# Nanobody variants against a YciI family protein from Flavobacteriaceae

The target is a YciI family protein from Flavobacteriaceae; the sequence may be one domain of it.

Target sequence: METNLFINYLTLTDKYKDPDNWTQEVKQVIEAHGEFLNSLGNKGTLIFAGRTVLNPEDENLFGITVIKATTIDEAKQLFKNDPAIKANVQQSVVLPFSLGIQFFTNLKQ

Starting nanobody, numbered sequentially along the chain: QVQLVESGGGLVQPGGSLRLSCAASGSTSNIFAMGWYRQAPGEQRESVASMINGVPPKYADSVKGRFTISRDNAKNTVALQMNSLKPEDTAVYYCHASVLGRWYSDFYWGQGTQVTVSS

The predicted pose of the binder on its target:
């Protein structure tokens, strides 16, 4: 069966757009989020993830995660397990995605 | 670990000028932004001016046209030229630096320097 791609568009919730709210506990949640993504990559589910490199209060700060799943509901259920979403540090919009053109091998130069 | 050292604060009359300076030391290779925040008594800390690598400077509306931020990336220093100072600019000014980590960015603050604008 062919799999589909879904993009998870991630932004900080309002509380955590304030750098003063980035406690050690919050940093540990974001580290757990990173480990969650790593585990998806090891299972072959995660295609790529990244973020804009900006300060938390910047309106243009966002992250994206692209995964394989059969349906959008399956993708949404998967991301509900994300520690950052569970802790309400980040919020998520999941959409169908098409990987049109890629040259990821250019990063290995 | 990044350490930030500010200088240049002080007491000045309305309409005067001050130049703040900040130097970063320590593990500075992943600094992607430097800038200035300020905190007036009883208020939250607010962004005043910032420079992200490769991006034009950003200023708070209240200081635009009066303050100019500059950065020397080779020396990891940032300066804030403050002209036409007003009493409402009175605050503790903090240098900040943002460091790119694997999963999150980390923020470092200086100890702050007092700027007082009073006749």
């Amino acid at each position: 069966m062919e799999t589909n791609l879904f993009i998870n568009y991630l932004t900080l919730t309002d509380k955590y757009k304030d750098p003063d709210n980035w406690t050690q506990e919050v940093k540990q949640v974001i580290e757990a989020h990173g480990e969650f993504l790593n585990s998806l990559g090891n299972k072959g589910t995660l295609i790529f993830a990244g973020r804009t490199v900006l300060n938390p209060e910047d309106e243009n700060l966002f992250g994206i995660t692209v995964i394989k799943a059969t349906t959008i509901d399956e993708a949404k259920q998967l991301f509900k397990n994300d520690p950052a979403i569970k802790a309400n540090v980040q919020q998520s919009v999941v959409l169908p995605f098409s990987l049109g053109i890629q040259f990821f091998t250019n990063l290995k130069q | 670990q990044v350490q930030l050292v500010e200088s240049g604060g002080g007491l000045v009359q309305p309409g005067g000028s001050l130049r703040l300076s900040c130097a970063a030391s320590g593990s500075t290779s992943n600094i992607f932004a430097m800038g200035w925040y300020r905190q007036a008594p009883g208020e939250q800390r607010e962004s005043v001016a910032s420079m992200i690598n490769g991006v034009p400077p950003k200023y708070a509306d209240s200081v635009k046209g009066r303050f100019t931020i500059s950065r020397d990336n080779a020396k990891n220093t940032v300066a804030l030229q403050m002209n036409s100072l007003k009493p409402e600019d009175t605050a503790v000014y903090y240098c900040h630096a943002s460091v790119l980590g694997r999963w999150y960015s980390d923020f470092y603050w200086g100890q702050g320097t007092q700027v007082t604008v009073s006749s």

All structures and outcomes below were computed; nothing here was measured in an assay.

## 1. F32M

In silico, the F32M variant's affinity declined relative to the incumbent, here the starting nanobody, which was kept. F32 sits in CDR1, where its ring packed on V53 and L54 in a loop of the target. The model could not place M32 with confidence, so no replacement contacts can be named. Methionine is also hydrophobic, but it is flexible and has no ring, which may make it a poorer fit for this greasy patch.

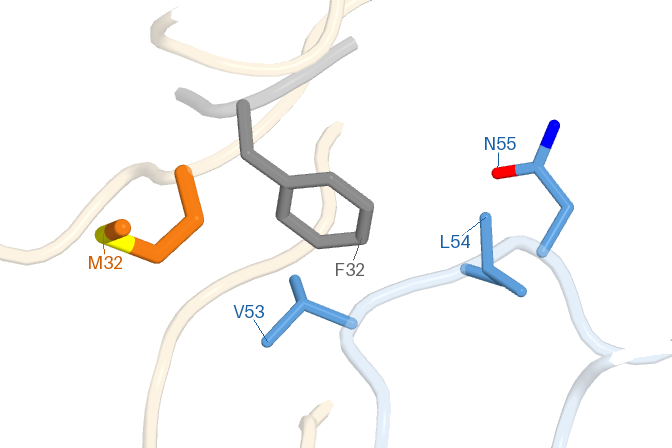
Close-up of F32M, with the old side chain in gray, the new one in orange and the target's V53, L54 and N55 in blue. Throughout, dashed lines are the polar contacts of just the one model drawn; a bond that most other predictions lack is treated as absent in the text.

## 2. A33F, I52R and G101A

It was through A33F, I52R and G101A together that the binder was modified, and its predicted affinity for the target held about steady. The incumbent stayed as it was. In CDR1, A33 had only grazed the target's N55, whereas F33 packed on it. In CDR2, I52 had made slight contact with V53 and L54; R52 packed on L54 and formed a salt bridge with D58, a pairing of opposite charges. In CDR3, the backbone hydrogen bond from G101 to the target's R51 was lost, leaving A101 with marginal contact. The binder's Y104 also gained packing on W22. The gains and the loss may have offset each other, but the three changes cannot be separated.

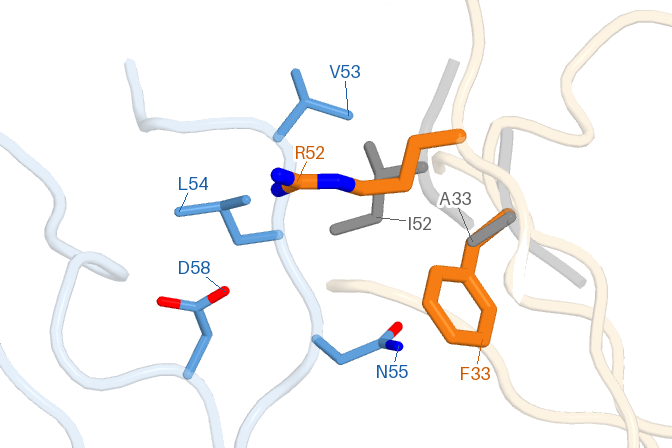
Close-up of I52R and A33F beside the target's V53, L54, N55 and D58.

## 3. L100A

Assessed L100A; the binder was predicted to outperform the incumbent, and the change was carried forward. L100, in CDR3, had packed on the target's V53. A100 made only light contact with V53 and R51, so the direct contact shrank. The gains came from its neighbors in the loop: W103 now packed on L37, while Y104 packed on W22 and formed a hydrogen bond with E31, all on the target. A likely reading is that the smaller side chain let the rest of CDR3 settle better.

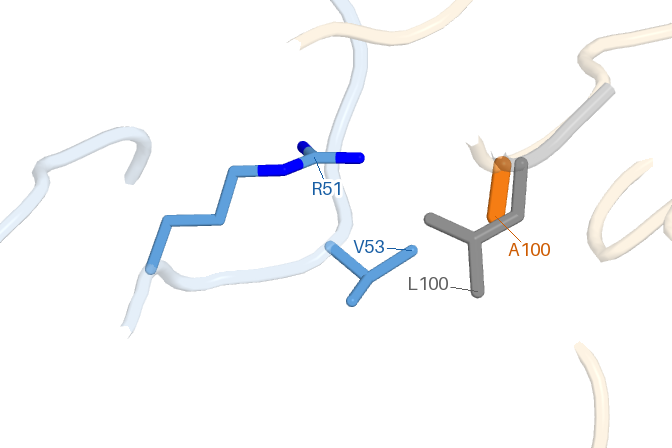
Close-up of L100A beside the target's R51 and V53.

## 4. G101R

In silico, the G101R variant's affinity improved over the incumbent, and R101 joined A100 in the design. Position 101 lies in CDR3, and its backbone hydrogen bond to the target's R51 was present both before and after. No contact was recorded for the new arginine side chain itself. Nearby, W103 gained packing on A49, and the S105 side chain gained a hydrogen bond to the backbone of L54. These additions may account for the gain, though the contacts do not show how R101 would have brought them about.

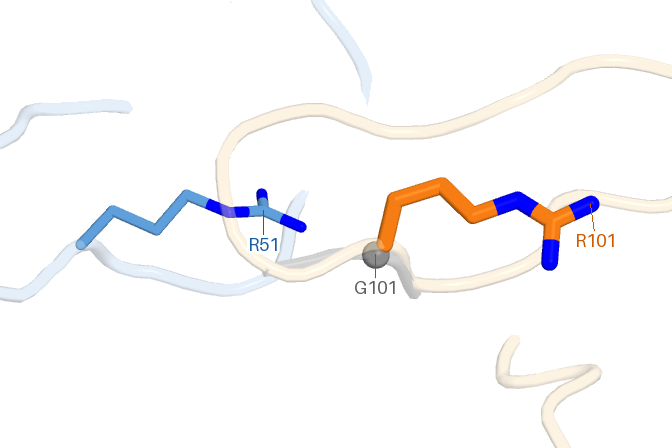
Close-up of G101R beside the target's R51.

## 5. F32L, I52F and S105P

It was through F32L, I52F and S105P that the binder was modified, and its predicted affinity for the target fell by a large margin. The incumbent was retained. Before the changes, F32 packed on the target's V53 and L54, I52 lightly touched L54 and D58, and the S105 side chain held a hydrogen bond to the backbone of L54. None of the three new side chains could be placed with confidence. Proline has no hydroxyl with which to replace serine's hydrogen bond, which may have contributed, but the changes came together and the blame cannot be divided.

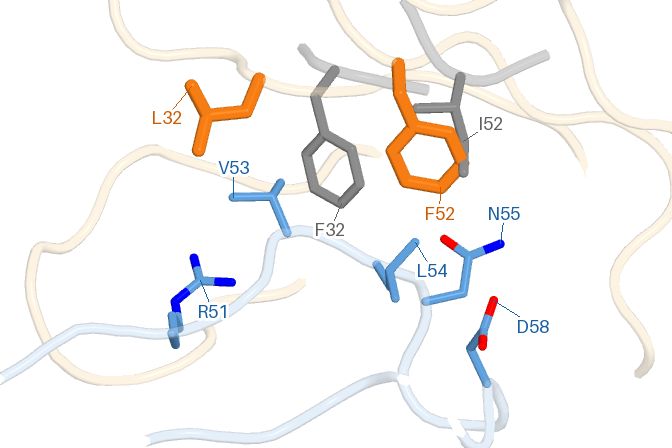
Close-up of F32L and I52F beside the target's R51, V53, L54, N55 and D58.

## 6. R102I

Assessed R102I; the binder was predicted to perform much like the incumbent, which was left unchanged. R102 is in CDR3 and met the target through a backbone hydrogen bond to R51. I102 kept that bond. Swapping a long, charged side chain for a shorter, greasy one therefore left the recorded contact intact, which probably explains why so little changed.

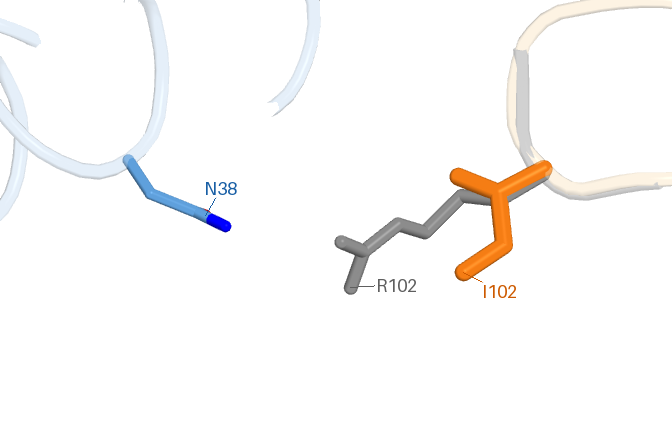
Close-up of R102I beside the target's N38.

## 7. A100L

In silico, the A100L variant's affinity declined relative to the incumbent, so A100 was kept. This change restored the starting residue at this CDR3 position, now with R101 next to it. L100 again packed on the target's V53, where A100 had made only light contact, and I52 gained packing on L54. Against that, the backbone hydrogen bond from R102 to the target's R51 disappeared. The bulkier leucine may have gained its own contact at the expense of the loop around it.

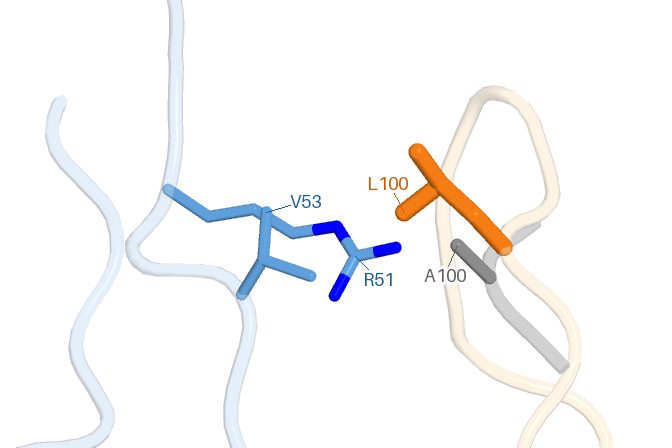
Close-up of A100L beside the target's R51 and V53.

## 8. A33S

It was through A33S that the binder was modified, and its predicted affinity for the target held about steady. The incumbent was not replaced. A33, in CDR1, had no steady contact with the target, while S33 formed a hydrogen bond with N55, as a small polar side chain can. At the same time, the S105 side chain lost its hydrogen bond to the backbone of L54. One polar contact was apparently traded for another, with no net benefit.

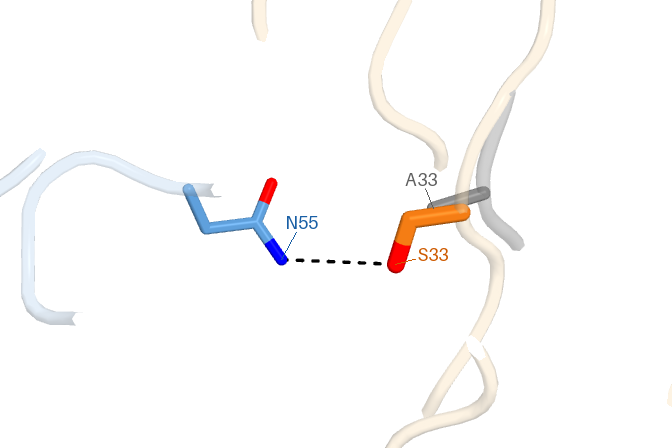
Close-up of A33S beside the target's N55.

## 9. R102Y

Assessed R102Y; the binder was predicted to underperform the incumbent, and R102 stayed. The backbone hydrogen bond from this CDR3 position to the target's R51 survived the change, as it had with isoleucine. What disappeared was the hydrogen bond from the S105 side chain to the backbone of L54. That same loss had accompanied A33S without a clear penalty, so the contacts do not fully explain this result. The bulk of tyrosine may be a factor.

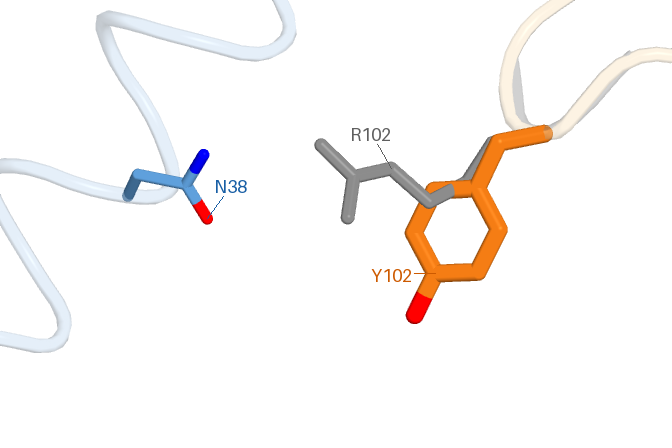
Close-up of R102Y beside the target's N38.

## 10. Y104W

In silico, the Y104W variant's affinity declined relative to the incumbent, and Y104 was retained. This CDR3 tyrosine packed on the target's W22, K27, I30 and E31, formed a hydrogen bond with E31, and made a backbone hydrogen bond to R51. W104 kept the backbone bond and the packing on W22, I30 and E31, but lost both the packing on K27 and the hydrogen bond to E31. Tryptophan is aromatic too, but it is larger and has no hydroxyl, so it may suit this mixed greasy and polar site less well.

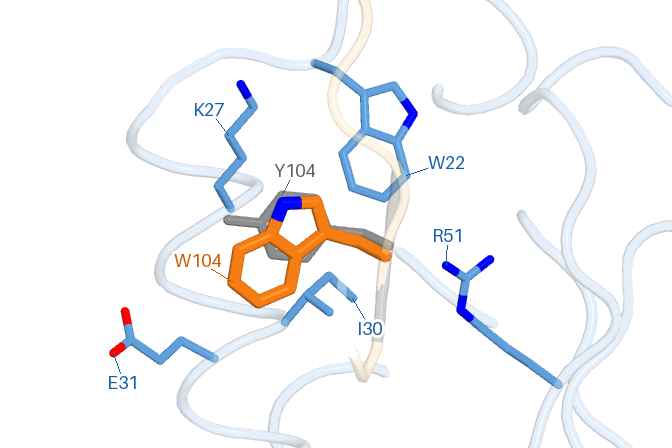
Close-up of Y104W beside the target's W22, K27, I30, E31 and R51.

## 11. I52T, V55L and F107I

It was through I52T, V55L and F107I that the binder was modified, and its predicted affinity for the target rose. All three changes were carried forward. In CDR2, I52 had touched L54 and D58 lightly; T52 did the same with V53 and L54. Also in CDR2, V55 had no steady contact, and L55 reached L54 only marginally. In CDR3, F107 had packed on the target's P19, N55 and P56, and the smaller I107 kept the two prolines. Y104 lost its hydrogen bond to E31, so that bond was evidently not essential in the model. The recorded contacts do not account for the gain, nor do they show which change produced it.

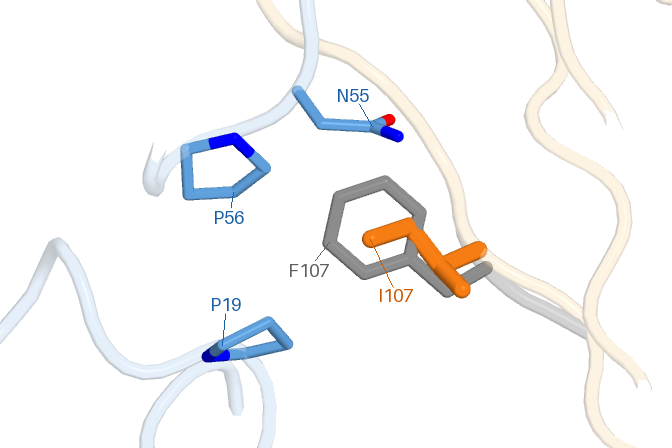
Close-up of F107I beside the target's P19, N55 and P56.

## 12. S98R, Y104R and D106S

Assessed S98R, Y104R and D106S; the binder was predicted to underperform the incumbent by a wide margin, and none of the changes was kept. All three positions are in CDR3. S98 had formed a hydrogen bond with the target's N55, Y104 had packed on W22, K27 and I30 with a backbone hydrogen bond to R51, and D106 had held a salt bridge with K27. No replacement could be placed confidently. Two added positive charges and one lost negative charge probably suited a site containing K27 and R51 poorly, though the shares are unknown.

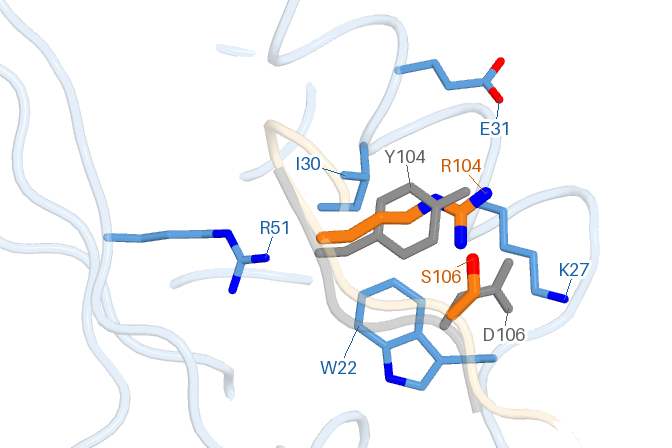
Close-up of Y104R and D106S beside the target's W22, K27, I30, E31 and R51.

## 13. F32V

In silico, the F32V variant's affinity declined relative to the incumbent, so F32 remained in CDR1. There it packed on the target's V53, L54 and N55, whereas V32 packed on V53 alone. The S105 side chain also lost its hydrogen bonds to R51 and to the backbone of L54. Valine is hydrophobic but much smaller than phenylalanine and not aromatic, so it probably covers too little of this loop.

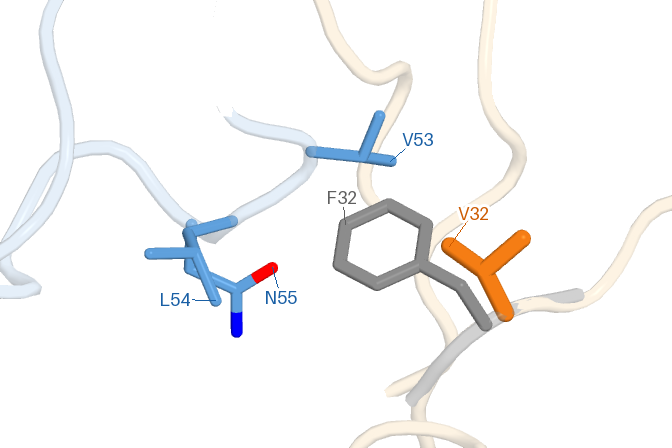
Close-up of F32V beside the target's V53, L54 and N55.

## 14. Y104K

It was through Y104K that the binder was modified, and its predicted affinity for the target fell sharply. The incumbent kept its tyrosine. Y104 had packed on W22, K27 and I30 of the target; K104 packed only on I30, although the backbone hydrogen bond to R51 remained. Two salt bridges also vanished, one between the binder's R45 and the target's D20, the other between D106 and K27. Placing a positive charge close to the target's K27 was probably unfavorable.

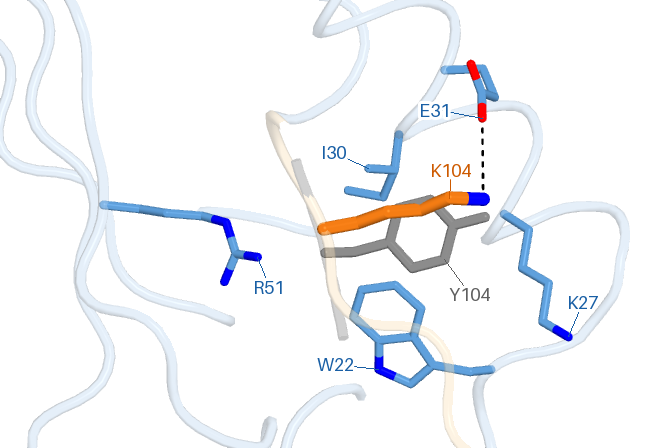
Close-up of Y104K beside the target's W22, K27, I30, E31 and R51.

## 15. Y104V

Assessed Y104V; the binder was predicted to fall far short of the incumbent, and Y104 stayed in place. V104 still packed on the target's W22 and I30 and kept the backbone hydrogen bond to R51, but it no longer packed on K27. The S105 side chain lost its hydrogen bond to the backbone of L54. R101 gained a salt bridge with E31, which evidently did not compensate. Valine's small, non-aromatic side chain probably fills this site too poorly.

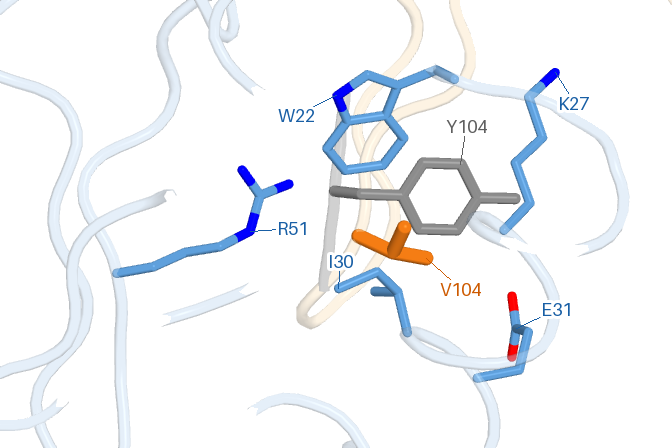
Close-up of Y104V beside the target's W22, K27, I30, E31 and R51.

## 16. H96L, R101E and D106Y

In silico, the affinity of the variant carrying H96L, R101E and D106Y declined greatly relative to the incumbent, which was kept. All three changes lie in CDR3. H96 had brushed the target's N55, and L96 brushed P19 instead. E101 preserved the backbone hydrogen bond to R51. Y106 packed on K27 but could not replace the salt bridge made by D106. Around them, W103 exchanged its packing on L37 and A49 for N38, while packing on W22 passed from Y104 to I107. Losing the charge pairing with K27 probably hurt, but the changes were not tested separately.

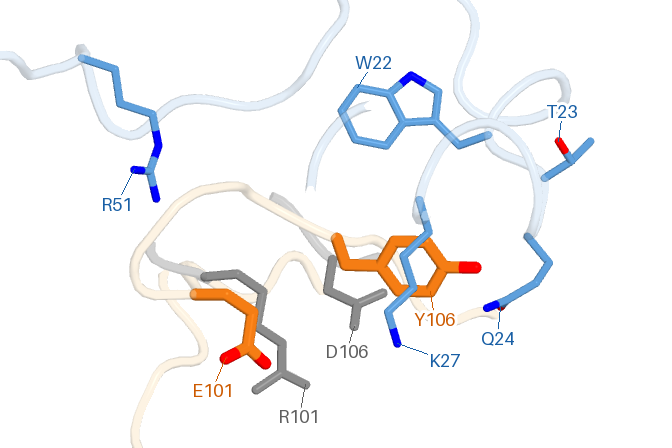
Close-up of D106Y and R101E beside the target's W22, T23, Q24, K27 and R51.

## 17. S98G

It was through S98G that the binder was modified, and its predicted affinity for the target held about steady. The incumbent was left as it was. S98, in CDR3, had formed a hydrogen bond with the target's N55. Glycine has no side chain to do so, and G98 made only slight contact with N55. The bond therefore seems to have contributed little to the prediction.

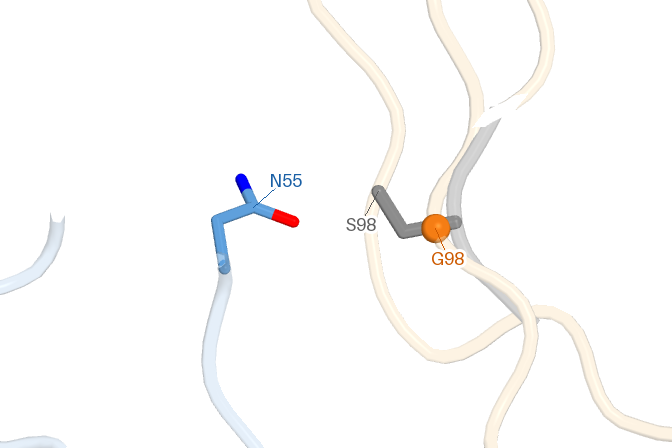
Close-up of S98G beside the target's N55.

## 18. S105L

Assessed S105L; the binder was predicted to underperform the incumbent by a wide margin, and S105 was retained. This CDR3 serine had formed hydrogen bonds with the target's R51 and with the backbone of L54. L105 lost both and packed on P56 instead. K58 gained a salt bridge with E59, but the backbone hydrogen bond from R102 to R51 and the packing of W103 on A49 disappeared. A greasy side chain cannot replace serine's polar contacts, which is probably part of the reason.

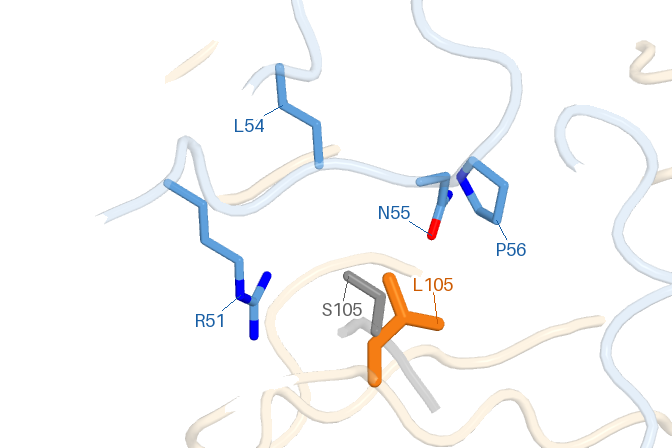
Close-up of S105L beside the target's R51, L54, N55 and P56.

## Final design

The last incumbent was the best design overall. It carried I52T, V55L, L100A, G101R and F107I, and was predicted to be far better than the start, with moderate confidence in its modelled interface.

Final nanobody sequence: QVQLVESGGGLVQPGGSLRLSCAASGSTSNIFAMGWYRQAPGEQRESVASMTNGLPPKYADSVKGRFTISRDNAKNTVALQMNSLKPEDTAVYYCHASVARRWYSDIYWGQGTQVTVSS

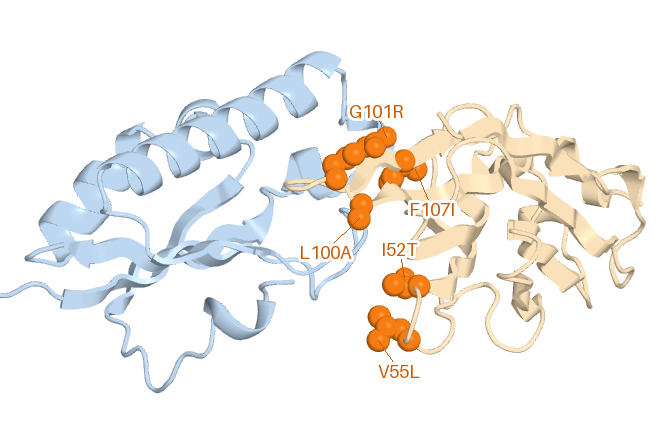
The whole final complex, with the target in pale blue, the binder in pale orange, and the side chains that differ from the start (I52T, V55L, L100A, G101R and F107I) as orange spheres.

## What this target wants from a binder

The predictions favor a large aromatic side chain at binder position 32, facing the target's V53, L54 and N55. Methionine and valine were each worse there alone, and leucine appeared in a much weaker combination.

Position 104 favors tyrosine, set against W22, K27 and I30. Tryptophan was worse, lysine and valine far worse, and arginine was part of another poor combination. Bulk, greasiness or aromaticity alone did not suffice.

Position 105 favors a small polar residue: leucine was far worse, and proline was in a combination that fared badly. Position 106 probably favors an acid to pair with K27, though its replacements were only tried alongside other changes.

Position 100 favors alanine over leucine, a preference seen in both directions. At 101, arginine improved on glycine, while alanine and glutamate were tested only in combinations. At 102, isoleucine was tolerated and tyrosine was not, although all three residues tried there kept the backbone bond to R51.

Positions 33 and 98 look more forgiving, since A33S and S98G changed little. T52, L55 and I107 are worth keeping as a set, because their separate effects are unknown. W103 packs on G34, L37 and A49 in the final model, but was never varied. Overall, the predictions advise against adding positive charge near K27, and against judging a change by its own new contact when the rest of CDR3 may shift.